The target is the SR1 protein from Bacillota.

Target sequence: MSCGCSSHIKDGRDIVDHVKSKGKENLAPAVAHEINCECGETFTLETVIMNCPKCEMTYAVTPCSSSDINNIKVAGIKYA

Starting nanobody (VHH) binder, numbered sequentially along the chain, as is the target: QVQLQESGGGLVQAGGSLRLSCAASGSDFDSYSYGWYRQAPGKQRELVAHSLREGGEVYADSVKGRFTISRDNAKNTVYLQMNSLKPEDTAVYYCNARLALTPSTLEDYWGQGTQVTVSS

Predicted complex (target, then binder):
Amino acid sequence: MSCGCSSHIKDGRDIVDHVKSKGKENLAPAVAHEINCECGETFTLETVIMNCPKCEMTYAVTPCSSSDINNIKVAGIKYA
Amino acid sequence: QVQLQESGGGLVQAGGSLRLSCAASGSDFDSYSYGWYRQAPGKQRELVAHSLREGGEVYADSVKGRFTISRDNAKNTVYLQMNSLKPEDTAVYYCNARLALTPSTLEDYWGQGTQVTVSS
């Protein structure tokens, strides 16, 4: 997967699969972004793959593109 | 941009049921997630249930197993089926439409609310 932008849930799932295949799912993003989850919970994205603490929506970003909040994608409930 | 109109509130005995409806208009219905929130006098507004765009539903612990959120996309309407009602469920119930533009940008739209009163 390239360090490109994506707007689709499939893209979020592809990020999860790619990052996990490299064993990098627990790396911190370049910037610790504050996430306003669709369910209403606000949390800090502390790892490049992280589930919302309330609804368990999976959020994902590749490490190399993780400085821009717009590169963070959703992958679905409990995808990771 | 979206307008929300709640209906279905009223007075009901404990143990009874009500179905709330929220008609959405003025925007693309499928672009929003929808939820129900409630506020009792002297308390903060709290989540009751939220239906996410990508599937999945979130319920407050106090209503799990008793309340069900659902959508009818053909009618642009969201429902809250409330069963086994308790006096503690007494509140004004608000419909919410939420547009998630980015993880940092959410837009919330609220209805005017509908009163639910559960007598013992």

All structures and effects described here are computed predictions, and binding has not been measured.

The first design carries R53Q in CDR2 of the binder, where R53 forms a salt bridge and a backbone hydrogen bond with target E38. Modelled in complex with the target, the variant is seemingly a weaker binder than the starting design, which remains the current lead. It cannot be placed reliably. Glutamine can donate hydrogen bonds but has no charge, so the loss of the ion pair is a plausible cause.

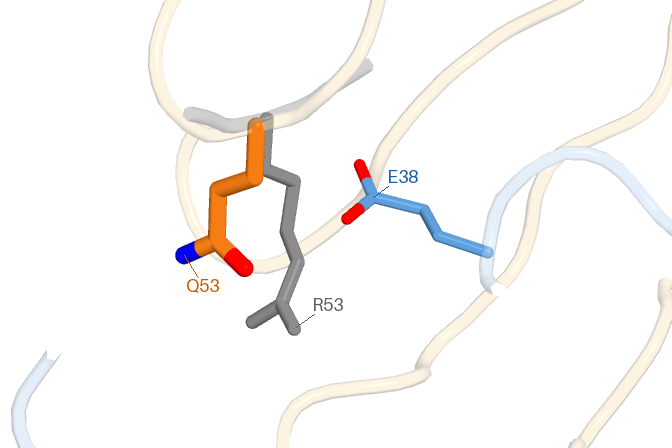
R53Q beside target E38, with the old side chain in gray, the new one in orange and target residues in blue. Only one of the repeated predictions is pictured each time, with dashes for its possible hydrogen bonds; only those that persist from model to model count as bonds in the text.

S104D alters a CDR3 serine that lies against target I69 and hydrogen-bonds through the backbone to target N36. As a result of this substitution, predicted affinity falls, and the position of the binder becomes uncertain. A carboxylate is costly to remove from water and may be poorly accommodated beside the hydrophobic I69.

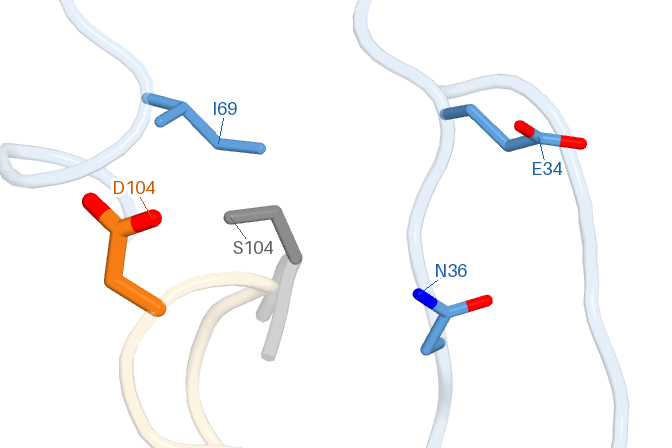
S104D laid onto the earlier design's pose, with target E34, N36 and I69.

L52F replaces a CDR2 leucine that rests against target loop residues E38, C39 and C55. For this variant, computed affinity is lower than that of the current lead. No dependable binding mode emerges. Both side chains are hydrophobic, so shape is the likelier problem: a broad, rigid ring may not fit where leucine does.

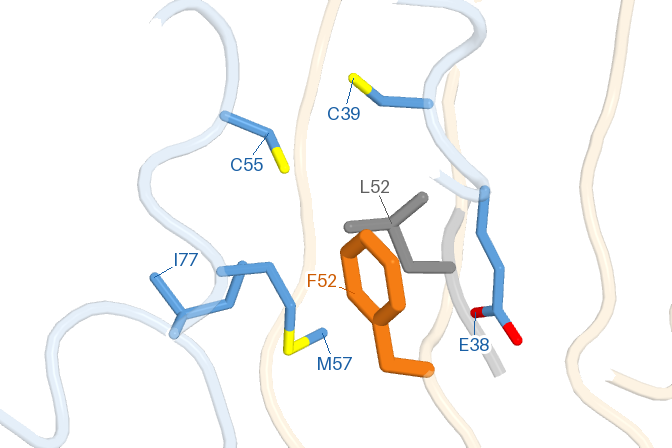
L52F with target E38, C39, C55, M57 and I77.

The next design is G56M+P103L. Binder G56, in CDR2, only grazes target I77, while P103, in CDR3, contacts target I35, I69 and I72 and shares a main-chain hydrogen bond with target N36. The modelled variant appears to bind more weakly, and its orientation is unresolved. Methionine could crowd CDR2, or leucine could reshape CDR3, but their effects cannot be separated.

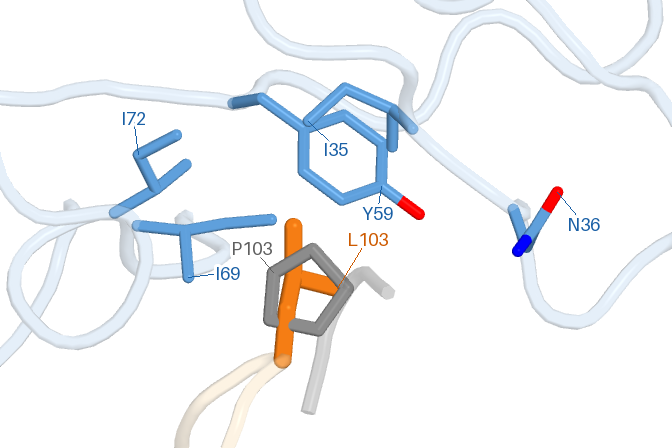
P103L with target I35, N36, Y59, I69 and I72.

A100M lengthens a CDR3 alanine that has no persistent contact with the target. With this substitution, predicted affinity is gained, and the design becomes the current lead. M100 reaches target C37 and E38, and binder L52 adds a contact with target M57. The flexible, nonpolar methionine probably fills space at the end of the target strand that alanine is too short to occupy.

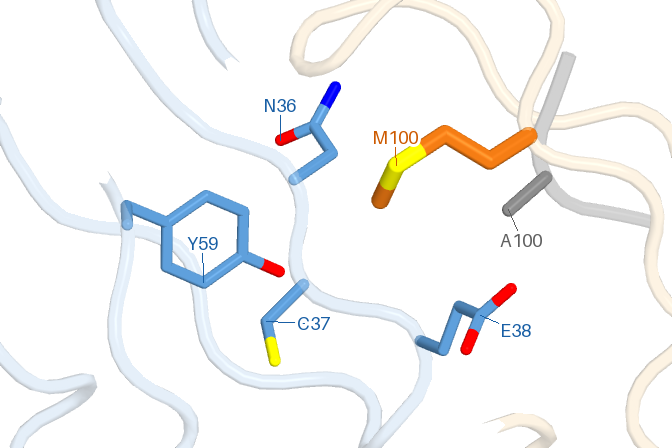
A100M with target N36, C37, E38 and Y59.

P103G, made on this lead, removes the proline ring that sits against target I35, I69 and I72. The variant's computed affinity is far below that of the current lead, and no reliable pose is found. Glycine offers nothing to these isoleucines and also loosens the loop, which may make the main-chain bond to target N36 harder to maintain.

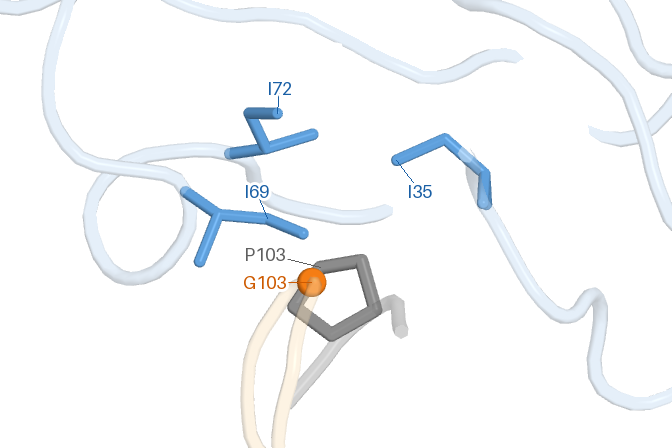
P103G with target I35, I69 and I72.

P103F+S104Y changes the same proline together with its neighbor, a serine whose contact in the current lead is a backbone hydrogen bond to target N36. In the model, this variant is seemingly a weaker binder and is set aside. F103 contacts target I35, Y59, I72 and V74 and adds backbone bonding to N36, but leaves I69, which Y104 now covers. Binder S33 and V58 gain contacts with target E38 and C55, respectively, while L52 loses target M57. The contacts do not clearly explain the decline, although adjacent aromatic rings may be too bulky for a close fit.

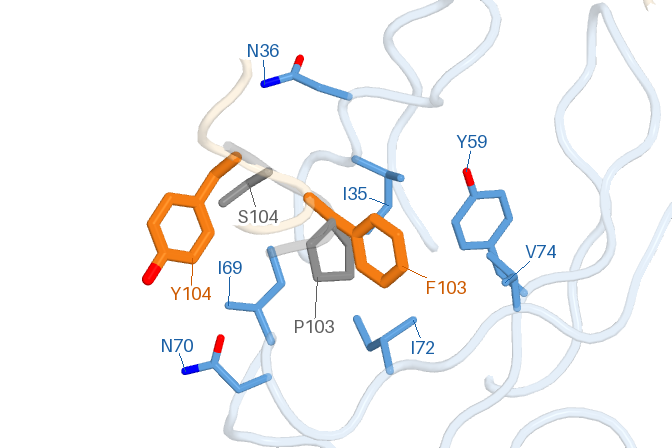
P103F+S104Y with target I35, N36, Y59, I69, N70, I72 and V74.

In S33D+L106F, the original CDR1 serine lightly touches target E38 and the original CDR3 leucine leans on target N36. Together the substitutions cause a large loss of predicted affinity, and the complex is no longer well defined. Aspartate may repel E38, and phenylalanine may be too large beside N36; either or both could be responsible.

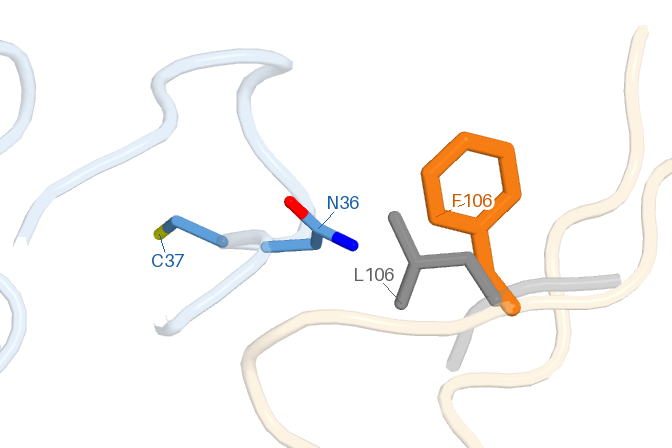
L106F laid onto the earlier design's pose, with target N36 and C37.

M100F exchanges the binder methionine that contacts target C37 and E38 for an aromatic residue. Relative to the current lead, computed affinity is much lower. The binder has no settled placement. Hydrophobicity alone is evidently insufficient here, and the site probably needs a slender chain that can bend along the target surface.

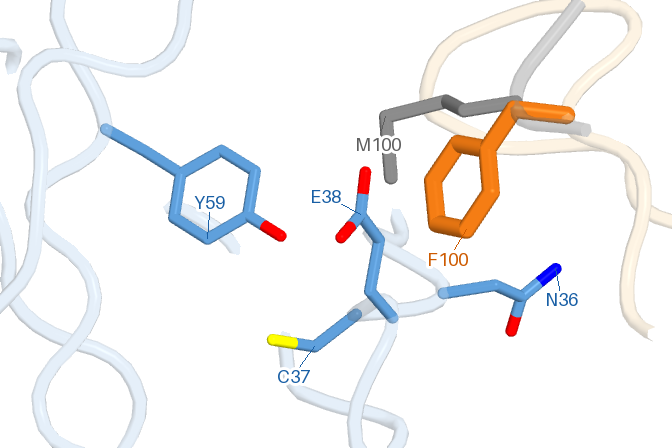
M100F with target N36, C37, E38 and Y59.

The design E54M+T102Q alters binder E54, which contacts target I9, M57 and V74 from CDR2, and T102, which brushes target I69 and N70 from CDR3. The modelled variant is seemingly no different as a binder, and the lead is unchanged. M54 retains only V74, and Q102 stays in slight contact with N70. Both positions may be fairly tolerant, unless opposing effects cancel.

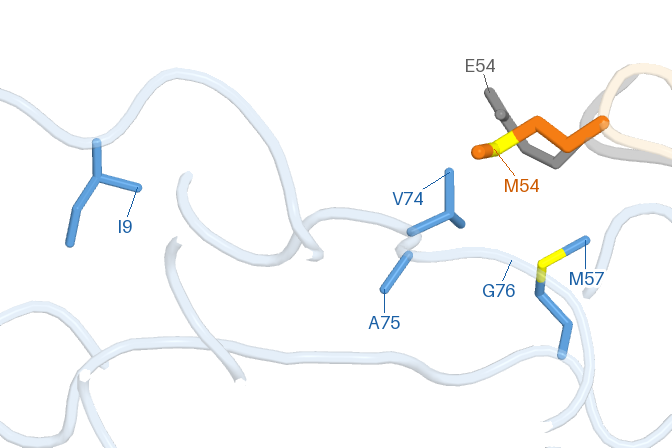
E54M with target I9, M57, V74, A75 and G76.

L52F+G55I enlarges two CDR2 residues. In the current lead, L52 nestles against target E38, C39, C55 and M57, and G55 just reaches target M57 and I77. As a result of the pair, predicted affinity drops steeply, with no trustworthy pose. L52F was already unfavorable alone in the starting design. A branched side chain in place of glycine may add strain, but its contribution is not isolated.

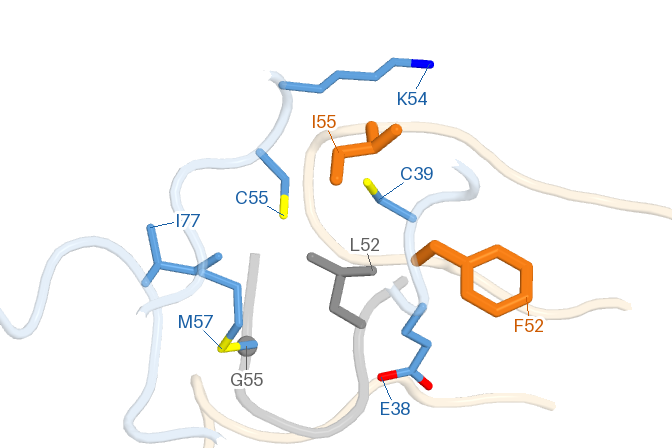
L52F+G55I with target E38, C39, K54, C55, M57 and I77.

R53A+M100T shortens two binder side chains. R53 makes only marginal contact with target E38 and V74 in this lead, while M100 lies along target C37 and E38. The variant has far lower computed affinity than the current lead and cannot be positioned with confidence. Threonine probably lacks the reach of methionine, and alanine removes a positive charge near E38, so both may contribute.

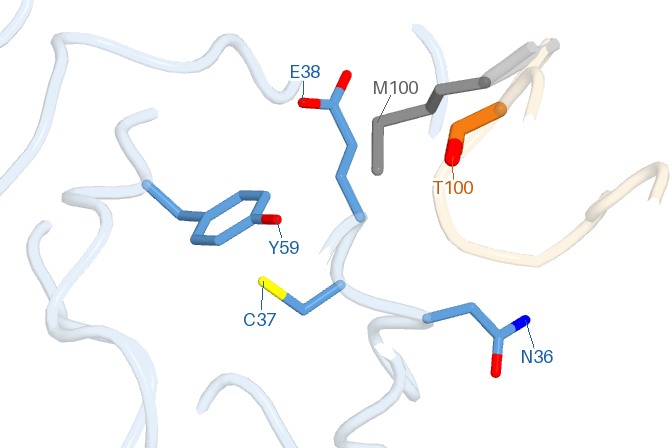
M100T with target N36, C37, E38 and Y59.

P103V+L106A changes the CDR3 proline on target I35, I69 and I72, and the leucine against target N36. Modelled with the target, this variant appears to be a stronger binder and becomes the current lead, retaining M100. V103 keeps the proline's contacts, including the main-chain bond to N36, and adds target Y59; A106 makes no lasting contact. Elsewhere, binder S33 engages target E38 and V58 engages target C39 and C55, while L52 loses target M57 and E54 loses target V74. Valine is compact and favors an extended backbone, which may suit a hydrophobic patch beside a strand, although the gain belongs to the pair.

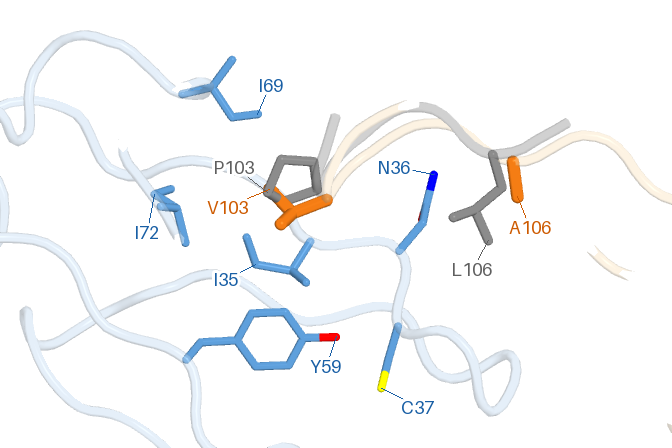
P103V+L106A with target I35, N36, C37, Y59, I69 and I72.

S104A+T105R follows in CDR3, where S104 now only skims target E34, N36 and I69, and T105 skims N36. Predicted affinity is neither appreciably gained nor lost, and the lead stands. A104 and R105 make the same faint contacts as the residues they replace. The serine hydroxyl seems dispensable, and the arginine finds no evident charged partner.

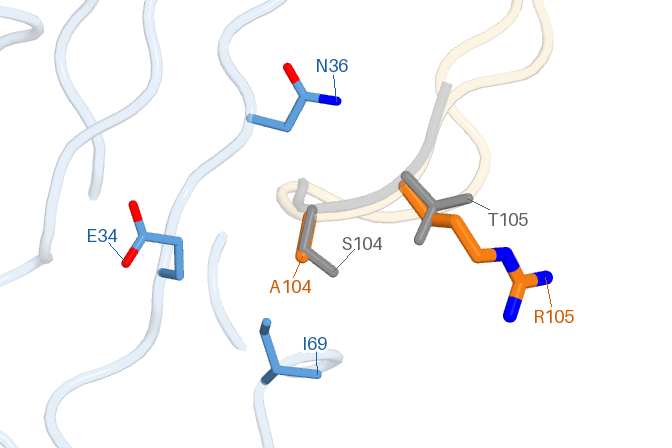
S104A+T105R with target E34, N36 and I69.

S104A+A106V pairs the same replacement of the lightly contacting serine with a change at binder A106, which stays clear of the target. Computed affinity is higher than that of the current lead, and this design takes its place. A104 settles against target I69 and V106 against target N36. Binder V103 gains further backbone bonding to N36 and L52 recovers target M57, while V58 loses target C39. Since S104A made little difference alongside T105R, valine may be the main contributor, restoring contact with little bulk, but neither substitution is examined alone.

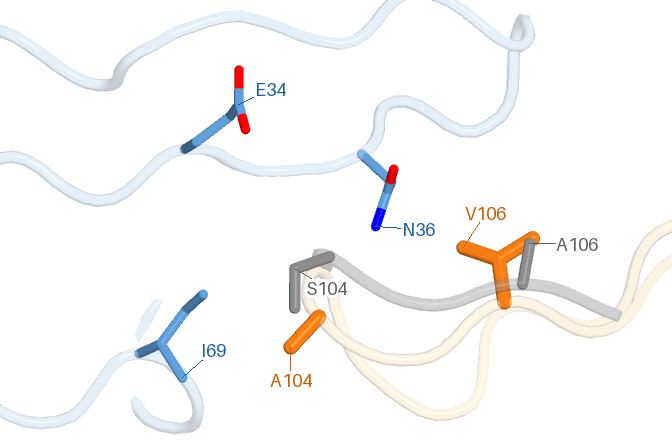
S104A+A106V with target E34, N36 and I69.

T105R+D108N changes a CDR3 threonine in glancing contact with target N36 and a CDR3 aspartate with no persistent target contact. The modelled variant is seemingly a weaker binder and is not retained. Neither new residue engages the target steadily, and binder L52 loses target M57. Both substitutions make the loop more positive, which might alter its conformation, but the contacts give little explanation.

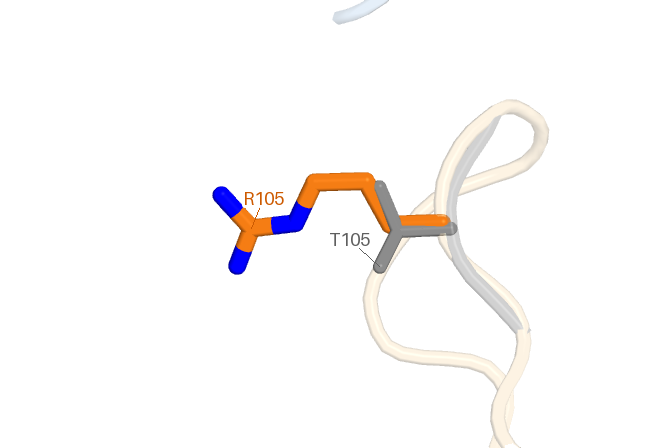
T105R, with no target residue close enough to be drawn.

D108N alone replaces the carboxylate of that same binder aspartate with a neutral amide. As a result, predicted affinity falls sharply, further than when T105R accompanies it. N108 also stays away from the target; binder A104 gains a backbone hydrogen bond to target N36, and L52 again loses target M57. These shifts hardly account for so large an effect. D108 may help to hold CDR3 in shape through interactions within the nanobody.

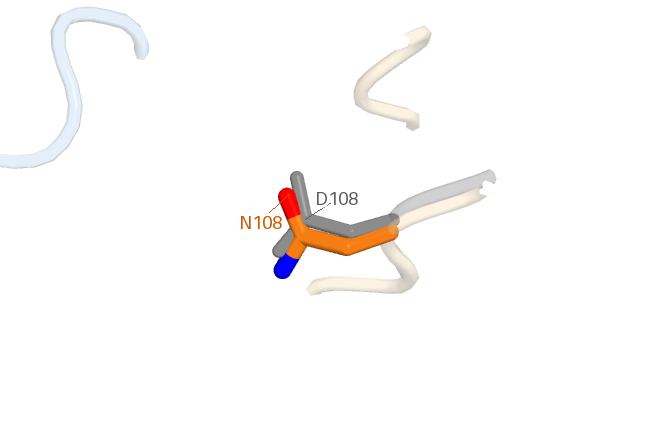
D108N, with no target residue close enough to be drawn.

S31D+M100A changes a CDR1 serine with no steady target contact and the CDR3 methionine that now spans target N36, C37 and E38. For this variant, computed affinity is far lower than for the current lead. Neither D31 nor A100 maintains contact with the target. Binder L52 loses target M57 and V103 loses its additional backbone bond to target N36, although R53 regains its salt bridge with target E38. Removal of methionine is the likelier cause, given the earlier gain from A100M alone, but D31 may also contribute.

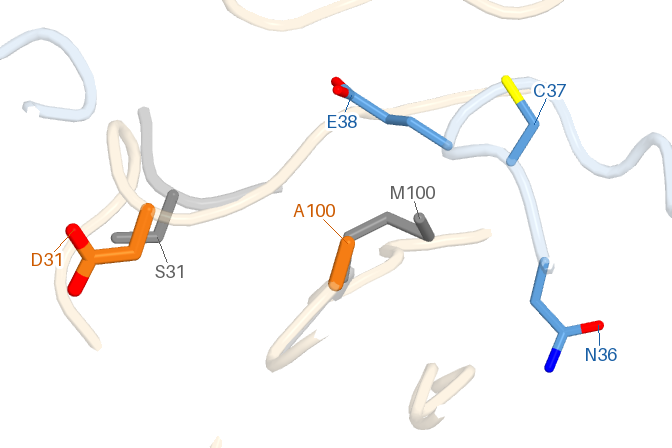
S31D+M100A with target N36, C37 and E38.

The best design overall carries A100M+P103V+S104A+L106V relative to the start, all in CDR3. It is predicted to bind far better than the starting nanobody, with moderate confidence in the modelled interface.

Final sequence: QVQLQESGGGLVQAGGSLRLSCAASGSDFDSYSYGWYRQAPGKQRELVAHSLREGGEVYADSVKGRFTISRDNAKNTVYLQMNSLKPEDTAVYYCNARLMLTVATVEDYWGQGTQVTVSS

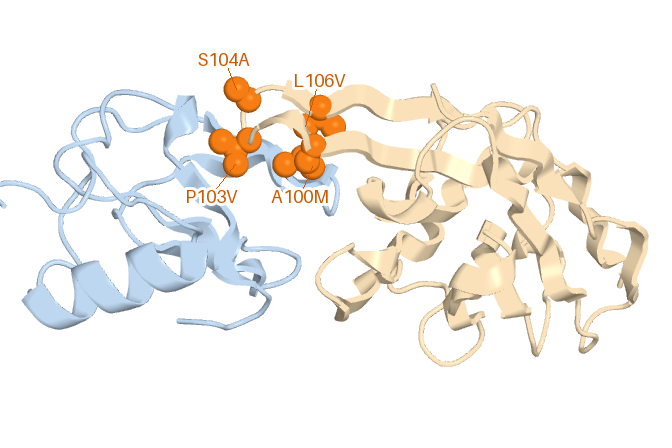
The whole final complex, with the target in pale blue, the binder in pale orange and the side chains that differ from the start as orange spheres.

The predictions favor a binder whose CDR3 makes main-chain hydrogen bonds to target N36 and presents modestly sized nonpolar side chains around that strand. Binder position 100 is best served by a long, flexible methionine along target N36, C37 and E38. At 103, a compact valine covers target I35, Y59, I69 and I72, supported by alanine at 104 against I69 and valine at 106 against N36, although these residues were selected in pairs. Outside this segment, the favored design keeps L52 against the target surface formed by E38, C39, C55, M57 and I77, V58 against target K54 and C55, and S33, R53 and R98 around target E38. It also keeps D108, despite its lack of direct contact.

The predictions disfavor phenylalanine at binder positions 52 and 100, glycine at 103, aspartate at 104, glutamine at 53 and asparagine at 108. Short residues at 100, aspartate at 33, and larger residues at 55, 56, 103, 104 and 106 also appear in poorer designs, but only in combinations, so the evidence against each is weaker. Overall, the modelled target rewards a close fit more than added bulk.